# Antibody Fv designs against LYR motif-containing protein 2

The target is LYR motif-containing protein 2 from Agaricomycetes: MLTLQHFVLRTKALNMYRAAIRTSKGIPDPTARRETIAWIRTEFEQAGQLEDIDAIKSRLSSLRRDLKEILPSFGLTSSKSDHP

The starting Fv, numbered sequentially along each chain: VH: QVQLVQSGGEVKKPGASVKVSCKASGYSSTVLIISWVRQAPGQGLEWMGWILPIASIKNYEQKFQGRVTMTTDTSTGTAYMELRSLTSDDTAVYYCARPRRFYDNDGDVKGNDVWGQGTTVTVSS VL: DIQLTQSPDSLAVSLGERATINCKSSQSLVDDFDGLNDLAWYQQKPGQPPKLLIYWANKRFSGVPDRFSGSGSGTDFTLTISSLQAEDVAVYYCQQHKSSPRTFGGGTKVDIK

Structure prediction before any mutation:
Amino acid sequence: MLTLQHFVLRTKALNMYRAAIRTSKGIPDPTARRETIAWIRTEFEQAGQLEDIDAIKSRLSSLRRDLKEILPSFGLTSSKSDHP
Amino acid sequence: QVQLVQSGGEVKKPGASVKVSCKASGYSSTVLIISWVRQAPGQGLEWMGWILPIASIKNYEQKFQGRVTMTTDTSTGTAYMELRSLTSDDTAVYYCARPRRFYDNDGDVKGNDVWGQGTTVTVSS
Amino acid sequence: DIQLTQSPDSLAVSLGERATINCKSSQSLVDDFDGLNDLAWYQQKPGQPPKLLIYWANKRFSGVPDRFSGSGSGTDFTLTISSLQAEDVAVYYCQQHKSSPRTFGGGTKVDIK
Repeated sequence: MLTLQHFVLRTKALNMYRAAIRTSKGIPDPTARRETIAWIRTEFEQAGQLEDIDAIKSRLSSLRRDLKEILPSFGLTSSKSDHP
Repeated sequence: QVQLVQSGGEVKKPGASVKVSCKASGYSSTVLIISWVRQAPGQGLEWMGWILPIASIKNYEQKFQGRVTMTTDTSTGTAYMELRSLTSDDTAVYYCARPRRFYDNDGDVKGNDVWGQGTTVTVSS
Repeated sequence: DIQLTQSPDSLAVSLGERATINCKSSQSLVDDFDGLNDLAWYQQKPGQPPKLLIYWANKRFSGVPDRFSGSGSGTDFTLTISSLQAEDVAVYYCQQHKSSPRTFGGGTKVDIK
């Protein structure tokens, strides 16, 4: 049985996924871009199969940190970039 | 299971360079960050930098800027750390490490923190 | 850079007694998005790479005995070994992974008294 917490977490996961895919489109190298997007899809598909609330939270916290390290602009609140 | 296997120990003279390899087995993912950490005899752990193989993005600790080059060969799943202009202060065990990202079907974090076995580099005249 | 200060540098504890190790960060390690603390504890025995014990300040890694626990938040963190065993003789390090460069504490050597 999915609860309100499951809905909130799955919405949070979907938003994170969309932001990660959007950020990945900025990767210059086509092979790197494709592999990164494929990895992101796999990770979020696996997270979507989880039912335990604590497992979902843990997975999303870990994925967020991975995405921040892999995608330099991931998680920025501003759409402007000063990076050349 | 992911396992990191490093190249063997080396003895170098001051002024030389050393290049340590770190090969992943089990999974070879180009999107994961590879970090390098060293430990001088009787000393604590010192972070040197990281590389994101797929984008060739690198971040070196300021102390090593200009002396270190971190690279990868994505076809073999191997990361490299080259340290130049060696001095006796560079005598240490050099470790590679990858962030743990393996989860079981129940969502629990599984597997160990992934560290290589270490490579001893001795710099002596 | 975020500096981590461990105390004490070394301690000797009788078998079966409690060992307490402190780690203080120069900046808060709280992640603004999920409220977790980006602080890990590692155990290192001679000739071996470090092994993860605790992540996000208070979560035991898989296979780590219940006698190991982590606590604290923000800038002050503690690793506790509730009943020291012979195999717990090692050097313990805290590590922050909130920002680059990832930094380690200076280490705490734990011996049996």

All structures and binding outcomes here are computed predictions, with no affinity measurements behind them.

Candidate 1. The binder is modified through heavy V31T, and its predicted affinity holds steady. In CDR-H1, Val31 rests against target Trp39. The similarly sized threonine keeps that contact and adds a backbone hydrogen bond. Heavy Trp50 gains contacts with target Glu69 and Ile70, while heavy Ile54 and light Trp56 give up some packing, so the changes may cancel. The starting design remains the running best.

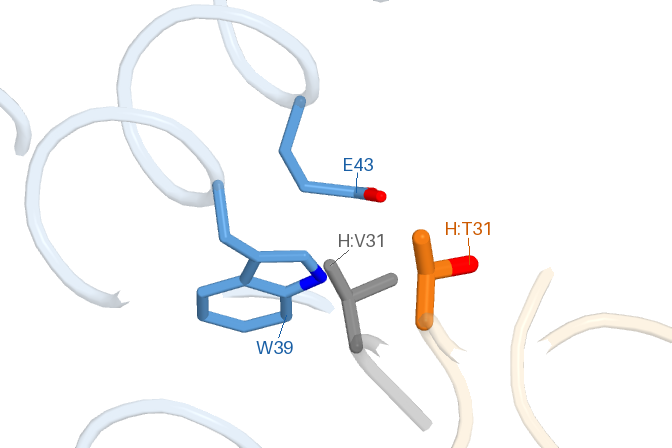
Heavy V31T beside target Trp39 and Glu43, with the old binder laid onto the new pose, the old side chain gray, the new one orange and target residues blue. These views use one predicted model apiece and draw its polar contacts as dashes; a bond that most other predictions lack is treated as absent in the text.

Candidate 2. Versus the running best, the light L36K variant is predicted to be a much weaker binder. Leucine and lysine at this CDR-L1 position both only graze target Ser61 and Arg65, so the contacts do not explain the drop. A positive charge near Arg65 may be unwelcome, or the leucine may support the loop. Leu36 stays.

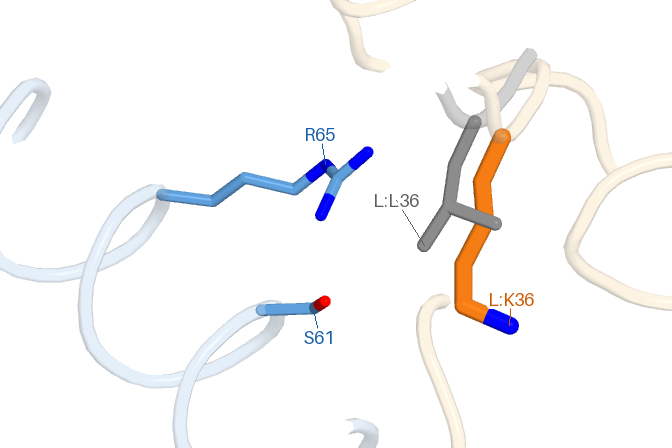
Light L36K with target Ser61 and Arg65.

Candidate 3. Introducing light D34Y is expected to lower binding sharply. Asp34 in CDR-L1 hydrogen-bonds to target Ser61 and forms a salt bridge with Arg65. Tyrosine instead lies against target Leu9, Lys12, Lys57 and Leu60. The binder moves, and light Asp31 loses its salt bridges to target Arg64 and Arg65. The new packing seems a poor exchange for this charge pairing, and the swap is dropped.

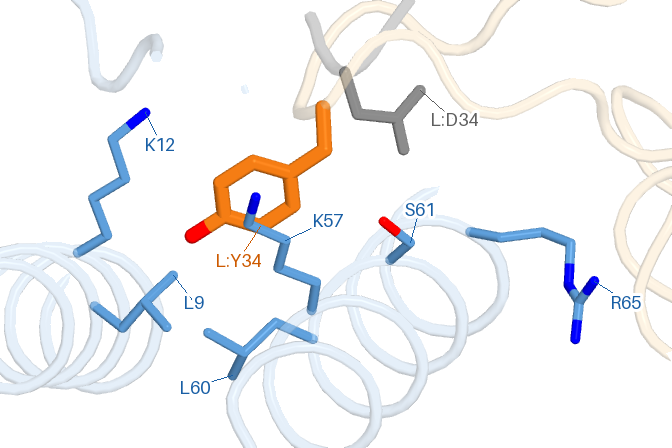
Light D34Y with target Leu9, Lys12, Lys57, Leu60, Ser61 and Arg65.

Candidate 4. For light R102L, the model expects binding to hold. Arg102 in CDR-L3 forms a salt bridge with target Glu69, whereas leucine makes no lasting contact. The binder settles differently, with heavy Trp50 hydrogen-bonding to Glu69 and touching target Ile70, which may make up for the loss. The running best is unchanged.

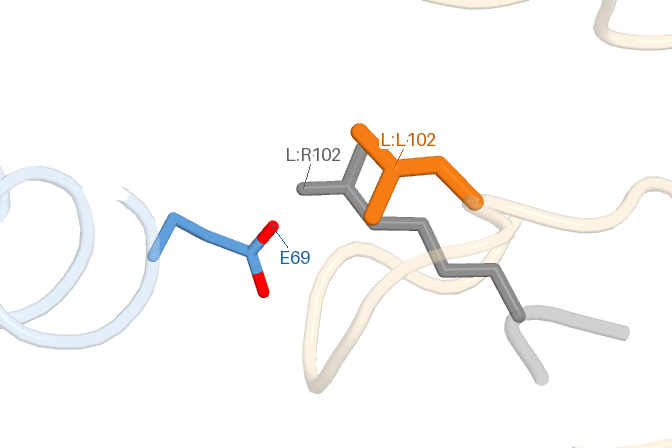
Light R102L with target Glu69.

Candidate 5. The swap is light W56F, and the predicted outcome for binding is a decline. In CDR-L2, Trp56 spreads across Ser58, Ser61, Ser62 and Arg65 on a target helix. Phenylalanine keeps Ser61 and Arg65 but misses the others, suggesting that this surface favors the broader ring. Trp56 is kept.

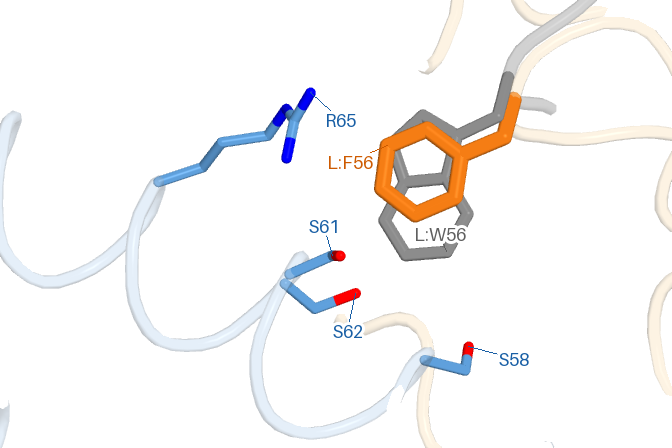
Light W56F with target Ser58, Ser61, Ser62 and Arg65.

Candidate 6. Predicted binding after heavy L52V and light D31Y is far weaker. In the running best, heavy Leu52 in CDR-H2 touches target Ile70, and light Asp31 in CDR-L1 pairs with target Arg64 and Arg65. The variant cannot be placed reliably on the target. Either the shorter hydrophobic side chain or the lost charge could be responsible, and neither swap is kept.

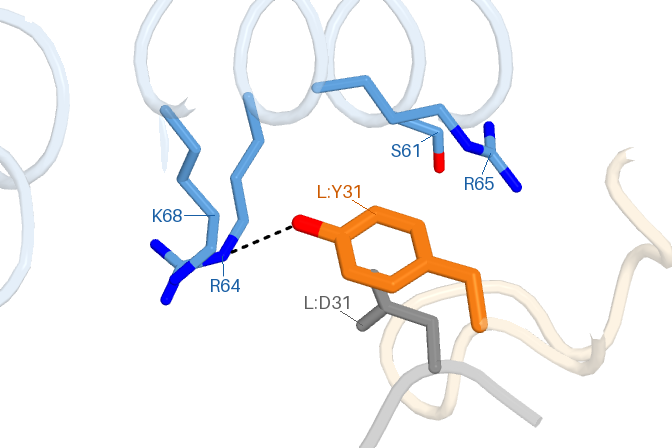
Light D31Y with target Ser61, Arg64, Arg65 and Lys68.

Candidate 7. With light D34P, the binder's computed affinity falls steeply. No dependable bound arrangement emerges, so there are no new contacts to read. Like tyrosine, proline removes the carboxylate that engages target Ser61 and Arg65, a plausible common cause, and it may also distort the loop. Asp34 stays.

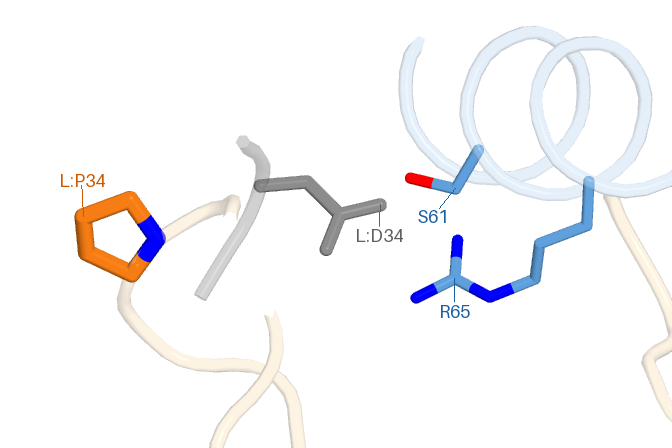
Light D34P, laid onto the earlier design's pose, with target Ser61 and Arg65.

Candidate 8. Versus the running best, the heavy L52F variant is predicted to be the stronger binder. Leucine touches target Ile70, while phenylalanine reaches Trp39 as well, probably filling the hydrophobic space between them more fully. Heavy Trp50 gains a hydrogen bond to target Glu69, light Asp31 a salt bridge to target Lys68, and light Phe33 a backbone hydrogen bond to target Lys12. Light Trp56 lets go of target Ser58. This candidate becomes the running best.

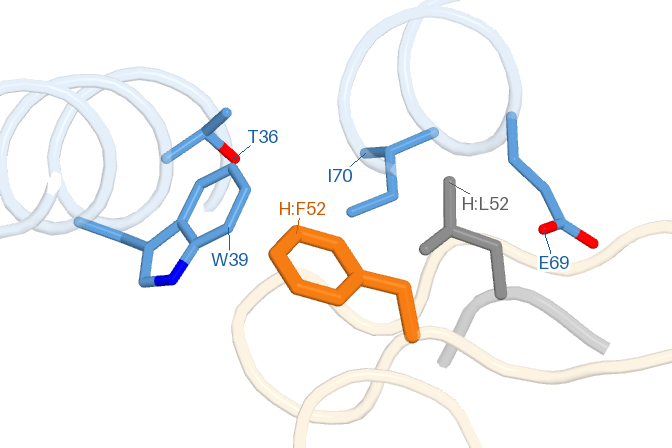
Heavy L52F with target Thr36, Trp39, Glu69 and Ile70.

Candidate 9. Introducing light F33L is expected to lower binding. Phe33 in CDR-L1 nestles against target Lys12, Met16, Leu60 and Arg64, with a backbone hydrogen bond to Lys12. Leucine retains only Arg64, and light Asp31 loses its salt bridge to target Lys68. Despite some gains elsewhere, leucine appears too small to span this patch. Phe33 is retained.

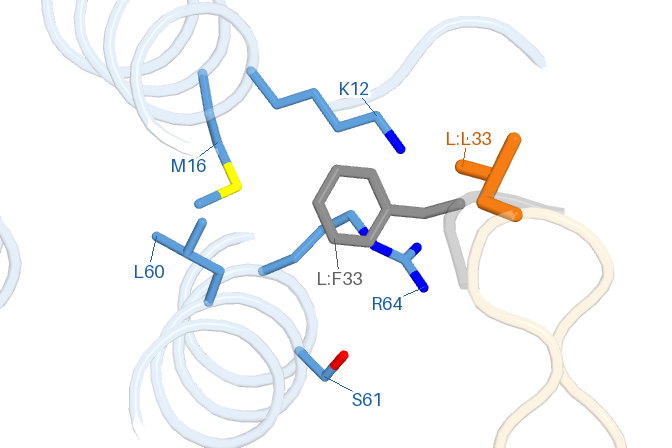
Light F33L with target Lys12, Met16, Leu60, Ser61 and Arg64.

Candidate 10. For heavy I33S with heavy A55F, the model expects binding to fall substantially. Ile33 in CDR-H1 touches target Ile70, a contact serine does not maintain. In CDR-H2, Ala55 sits against target Ala32, while phenylalanine meets Thr36, Trp39 and Ile70. Heavy Phe52 loses Trp39 and heavy Ile54 loses target Glu35, so the new ring may be displacing its neighbors. The effects of the swaps cannot be separated, and both are discarded.

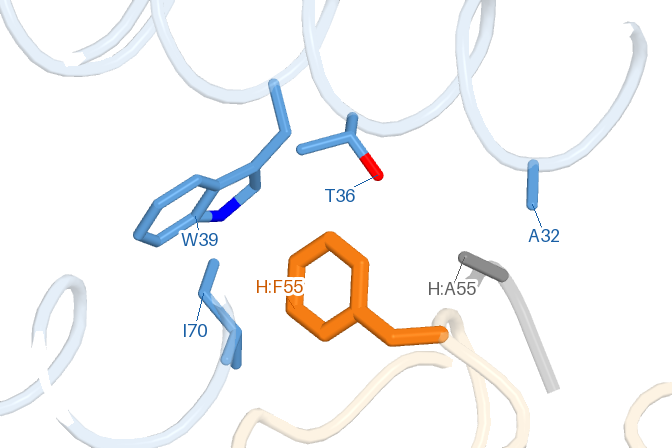
Heavy A55F with target Ala32, Thr36, Trp39 and Ile70.

Candidate 11. Heavy F102L and heavy K110Y are made together in CDR-H3, and the predicted outcome is an improvement. Neither original residue holds a consistent target contact. Leu102 now leans on target Arg59, and Tyr110 lies against target Ser62 and Arg65 and hydrogen-bonds to Asp66. The binder repositions: heavy Arg101 gives up salt bridges to target Glu43 and Asp66, and heavy Arg100 takes over Asp66. Heavy Ala55 and Asn59 gain hydrogen bonds to target Glu35 and Glu69, respectively. Both swaps plausibly help, though their shares are unknown, and both enter the running best.

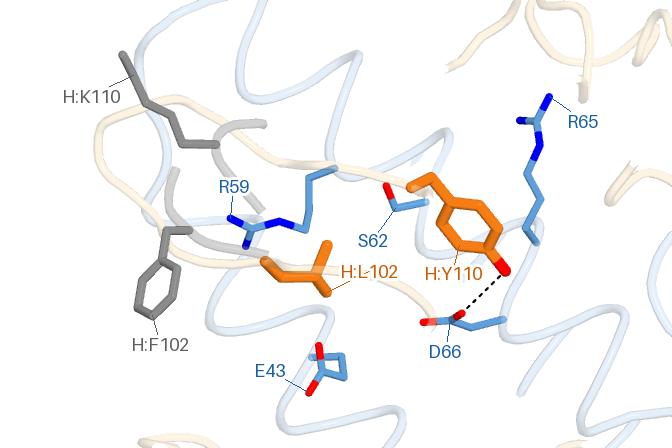
Heavy K110Y and F102L with target Glu43, Arg59, Ser62, Arg65 and Asp66, the old binder laid onto the new pose.

Candidate 12. Binding after heavy I57K and heavy D108A is predicted to be weaker. In CDR-H2, lysine keeps the contact of Ile57 with target Ile70 and adds Pro72. In CDR-H3, alanine still touches target Arg59 but trades the salt bridge of Asp108 for a backbone hydrogen bond to Ser58. Heavy Ala55 and Leu102 also lose contacts. The missing charge pair may matter, but this candidate cannot settle that. Neither swap is carried forward.

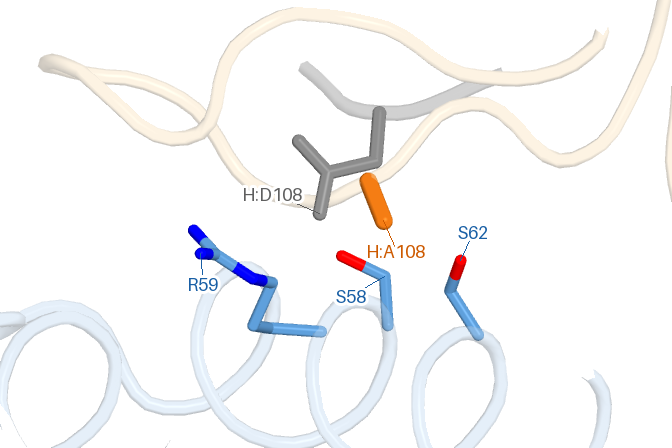
Heavy D108A with target Ser58, Arg59 and Ser62.

Candidate 13. When the binder is modified through heavy D108A alone, its predicted affinity falls. Alanine again makes a backbone hydrogen bond to target Ser58, but it loses Arg59 altogether, as does heavy Tyr103. This swap is thus enough to cause a decline without I57K, probably because the salt bridge helps hold CDR-H3 against Arg59. Asp108 stays.

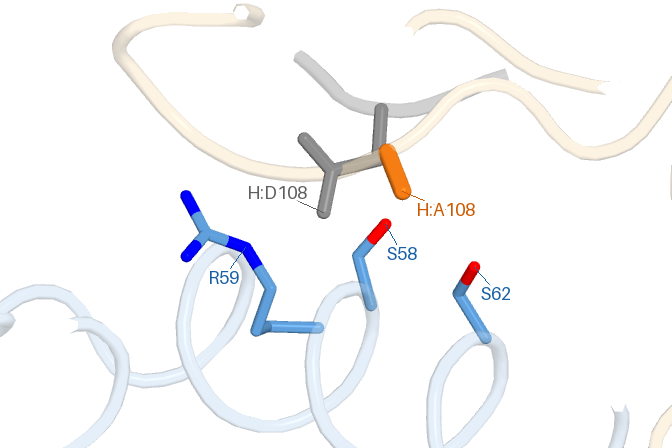
Heavy D108A with target Ser58, Arg59 and Ser62.

Candidate 14. Versus the running best, the variant with heavy D108E and light S100D is probably a far weaker binder. Glu108 keeps the negative charge but rests on target Ser62 instead of pairing with Arg59, so side-chain length may matter too. In CDR-L3, Ser100 hydrogen-bonds to target Glu69. Aspartate loses that bond and may be repelled by the glutamate, which heavy Asn59 also releases. Either swap could drive the loss, and both are dropped.

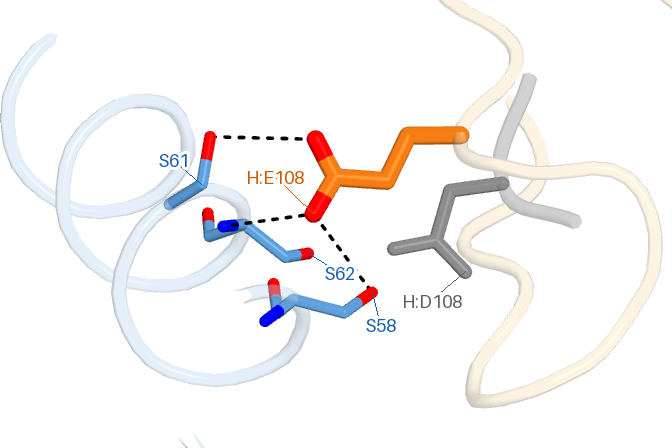
Heavy D108E with target Ser58, Ser61 and Ser62, the old binder laid onto the new pose.

Candidate 15. Introducing heavy I54L and heavy Y110L is expected to reduce binding. Ile54 in CDR-H2 contacts target Glu35 and Trp39, while leucine keeps only Trp39. At position 110, leucine still touches target Arg65 but loses Ser62 and has no hydroxyl to offer Asp66. Heavy Arg101 regains its salt bridges but comes close to the like-charged target Arg59. Each swap thins the interface, so neither can be singled out. The running best stands.

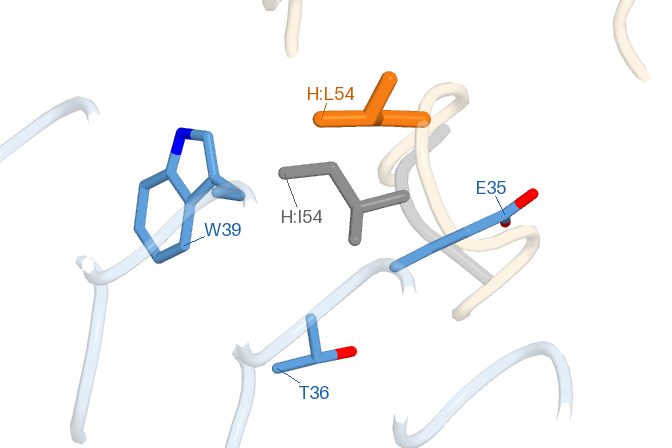
Heavy I54L with target Glu35, Thr36 and Trp39.

Candidate 16. For light W56H, the model expects a large fall in binding. Tryptophan lies against target Ser61 and Arg65, which the smaller, more polar histidine only brushes. Light Asp31 also loses its packing against target Arg64 and its salt bridge to Lys68. Together with W56F, this suggests that the position needs a large, mostly nonpolar ring. Trp56 remains.

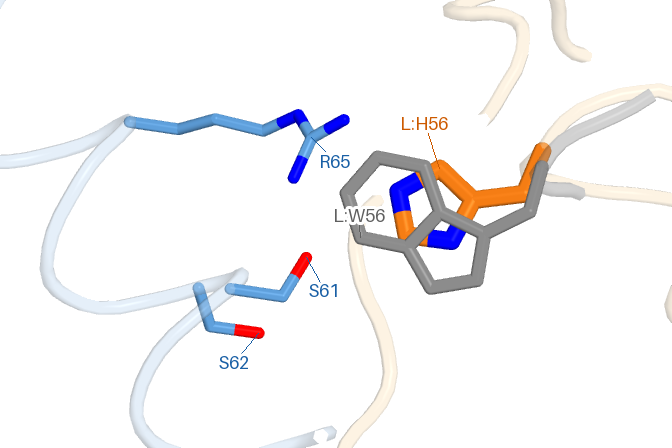
Light W56H with target Ser61, Ser62 and Arg65.

Candidate 17. The swap is light F33W, and the predicted outcome is essentially no change. Tryptophan covers target Lys12, Met16, Leu60 and Arg64 as phenylalanine does, though without the backbone hydrogen bond to Lys12. Taken with F33L, this suggests that an aromatic ring suits the patch and that extra size adds little. The running best keeps Phe33.

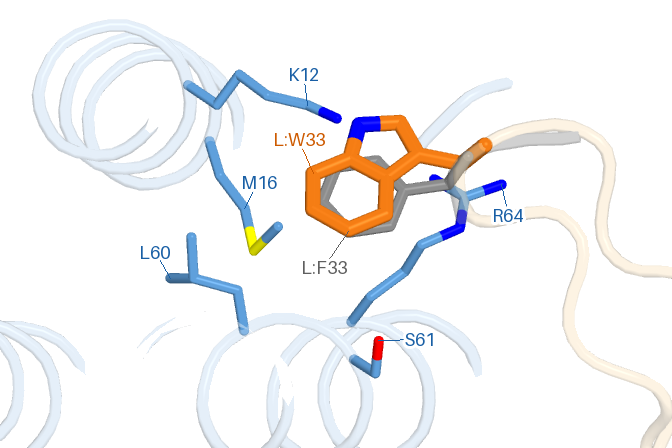
Light F33W with target Lys12, Met16, Leu60, Ser61 and Arg64.

Candidate 18. Computed binding after heavy R101L is much weaker. Neither arginine nor leucine at this CDR-H3 position has a persistent target contact, so direct contacts do not account for the result. Heavy Tyr103 loses its hydrogen bond to target Glu43 and its packing against Gln46, while heavy Asp108 gains contacts with target Ser58 and Ser62. Arg101 may help shape the loop, and it is retained.

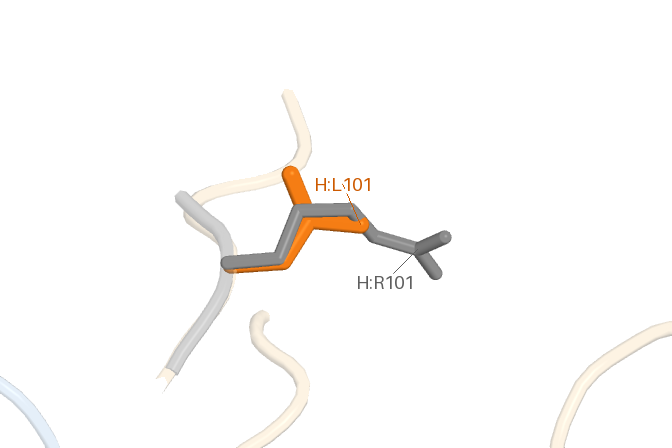
Heavy R101L, with no target residue close enough to be drawn.

The best design overall is candidate 11, which carries heavy L52F, F102L and K110Y. It is predicted to bind far better than the starting design, and its interface is modelled with confidence.

Its sequence is: VH: QVQLVQSGGEVKKPGASVKVSCKASGYSSTVLIISWVRQAPGQGLEWMGWIFPIASIKNYEQKFQGRVTMTTDTSTGTAYMELRSLTSDDTAVYYCARPRRLYDNDGDVYGNDVWGQGTTVTVSS VL: DIQLTQSPDSLAVSLGERATINCKSSQSLVDDFDGLNDLAWYQQKPGQPPKLLIYWANKRFSGVPDRFSGSGSGTDFTLTISSLQAEDVAVYYCQQHKSSPRTFGGGTKVDIK

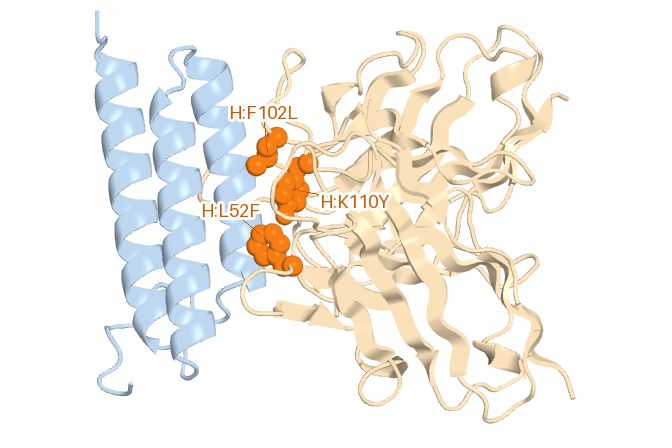
The whole final complex, with the target pale blue, the binder pale orange and the side chains that differ from the start as orange spheres.

The predictions favor a binder that meets the target's basic residues with aspartates. Light Asp31, Asp34 and Asp38 engage the cluster of target Arg64, Arg65 and Lys68, and heavy Asp108 pairs with target Arg59. Of these, light Asp34 and heavy Asp108 have support from single swaps. Target Asp66 and Glu69 are met by positive charges and hydrogen-bond donors: heavy Arg100 and Tyr110 at Asp66, and heavy Asn59 and light Ser100 at Glu69. Light Arg102 also pairs with Glu69, though it appears replaceable in the starting design.

Aromatic rings are favored for much of the packing: phenylalanine at heavy 52 against target Trp39 and Ile70, phenylalanine or tryptophan at light 33 against target Met16 and Leu60, and tryptophan at light 56 against target Ser61 and Arg65. In CDR-H3, heavy Leu102 and Tyr110 are favored as a pair, alongside heavy Tyr103, which reaches target Glu43, Gln46 and Arg59.

The predictions argue against shrinking the rings at light 33 and 56, removing the charge at light 34 or heavy 108, and placing lysine at light 36 or leucine at heavy 101, even though those last two positions have little direct contact. A bulky side chain at heavy 55 and an acid at light 100 are also suspect, but both are tested only alongside other swaps.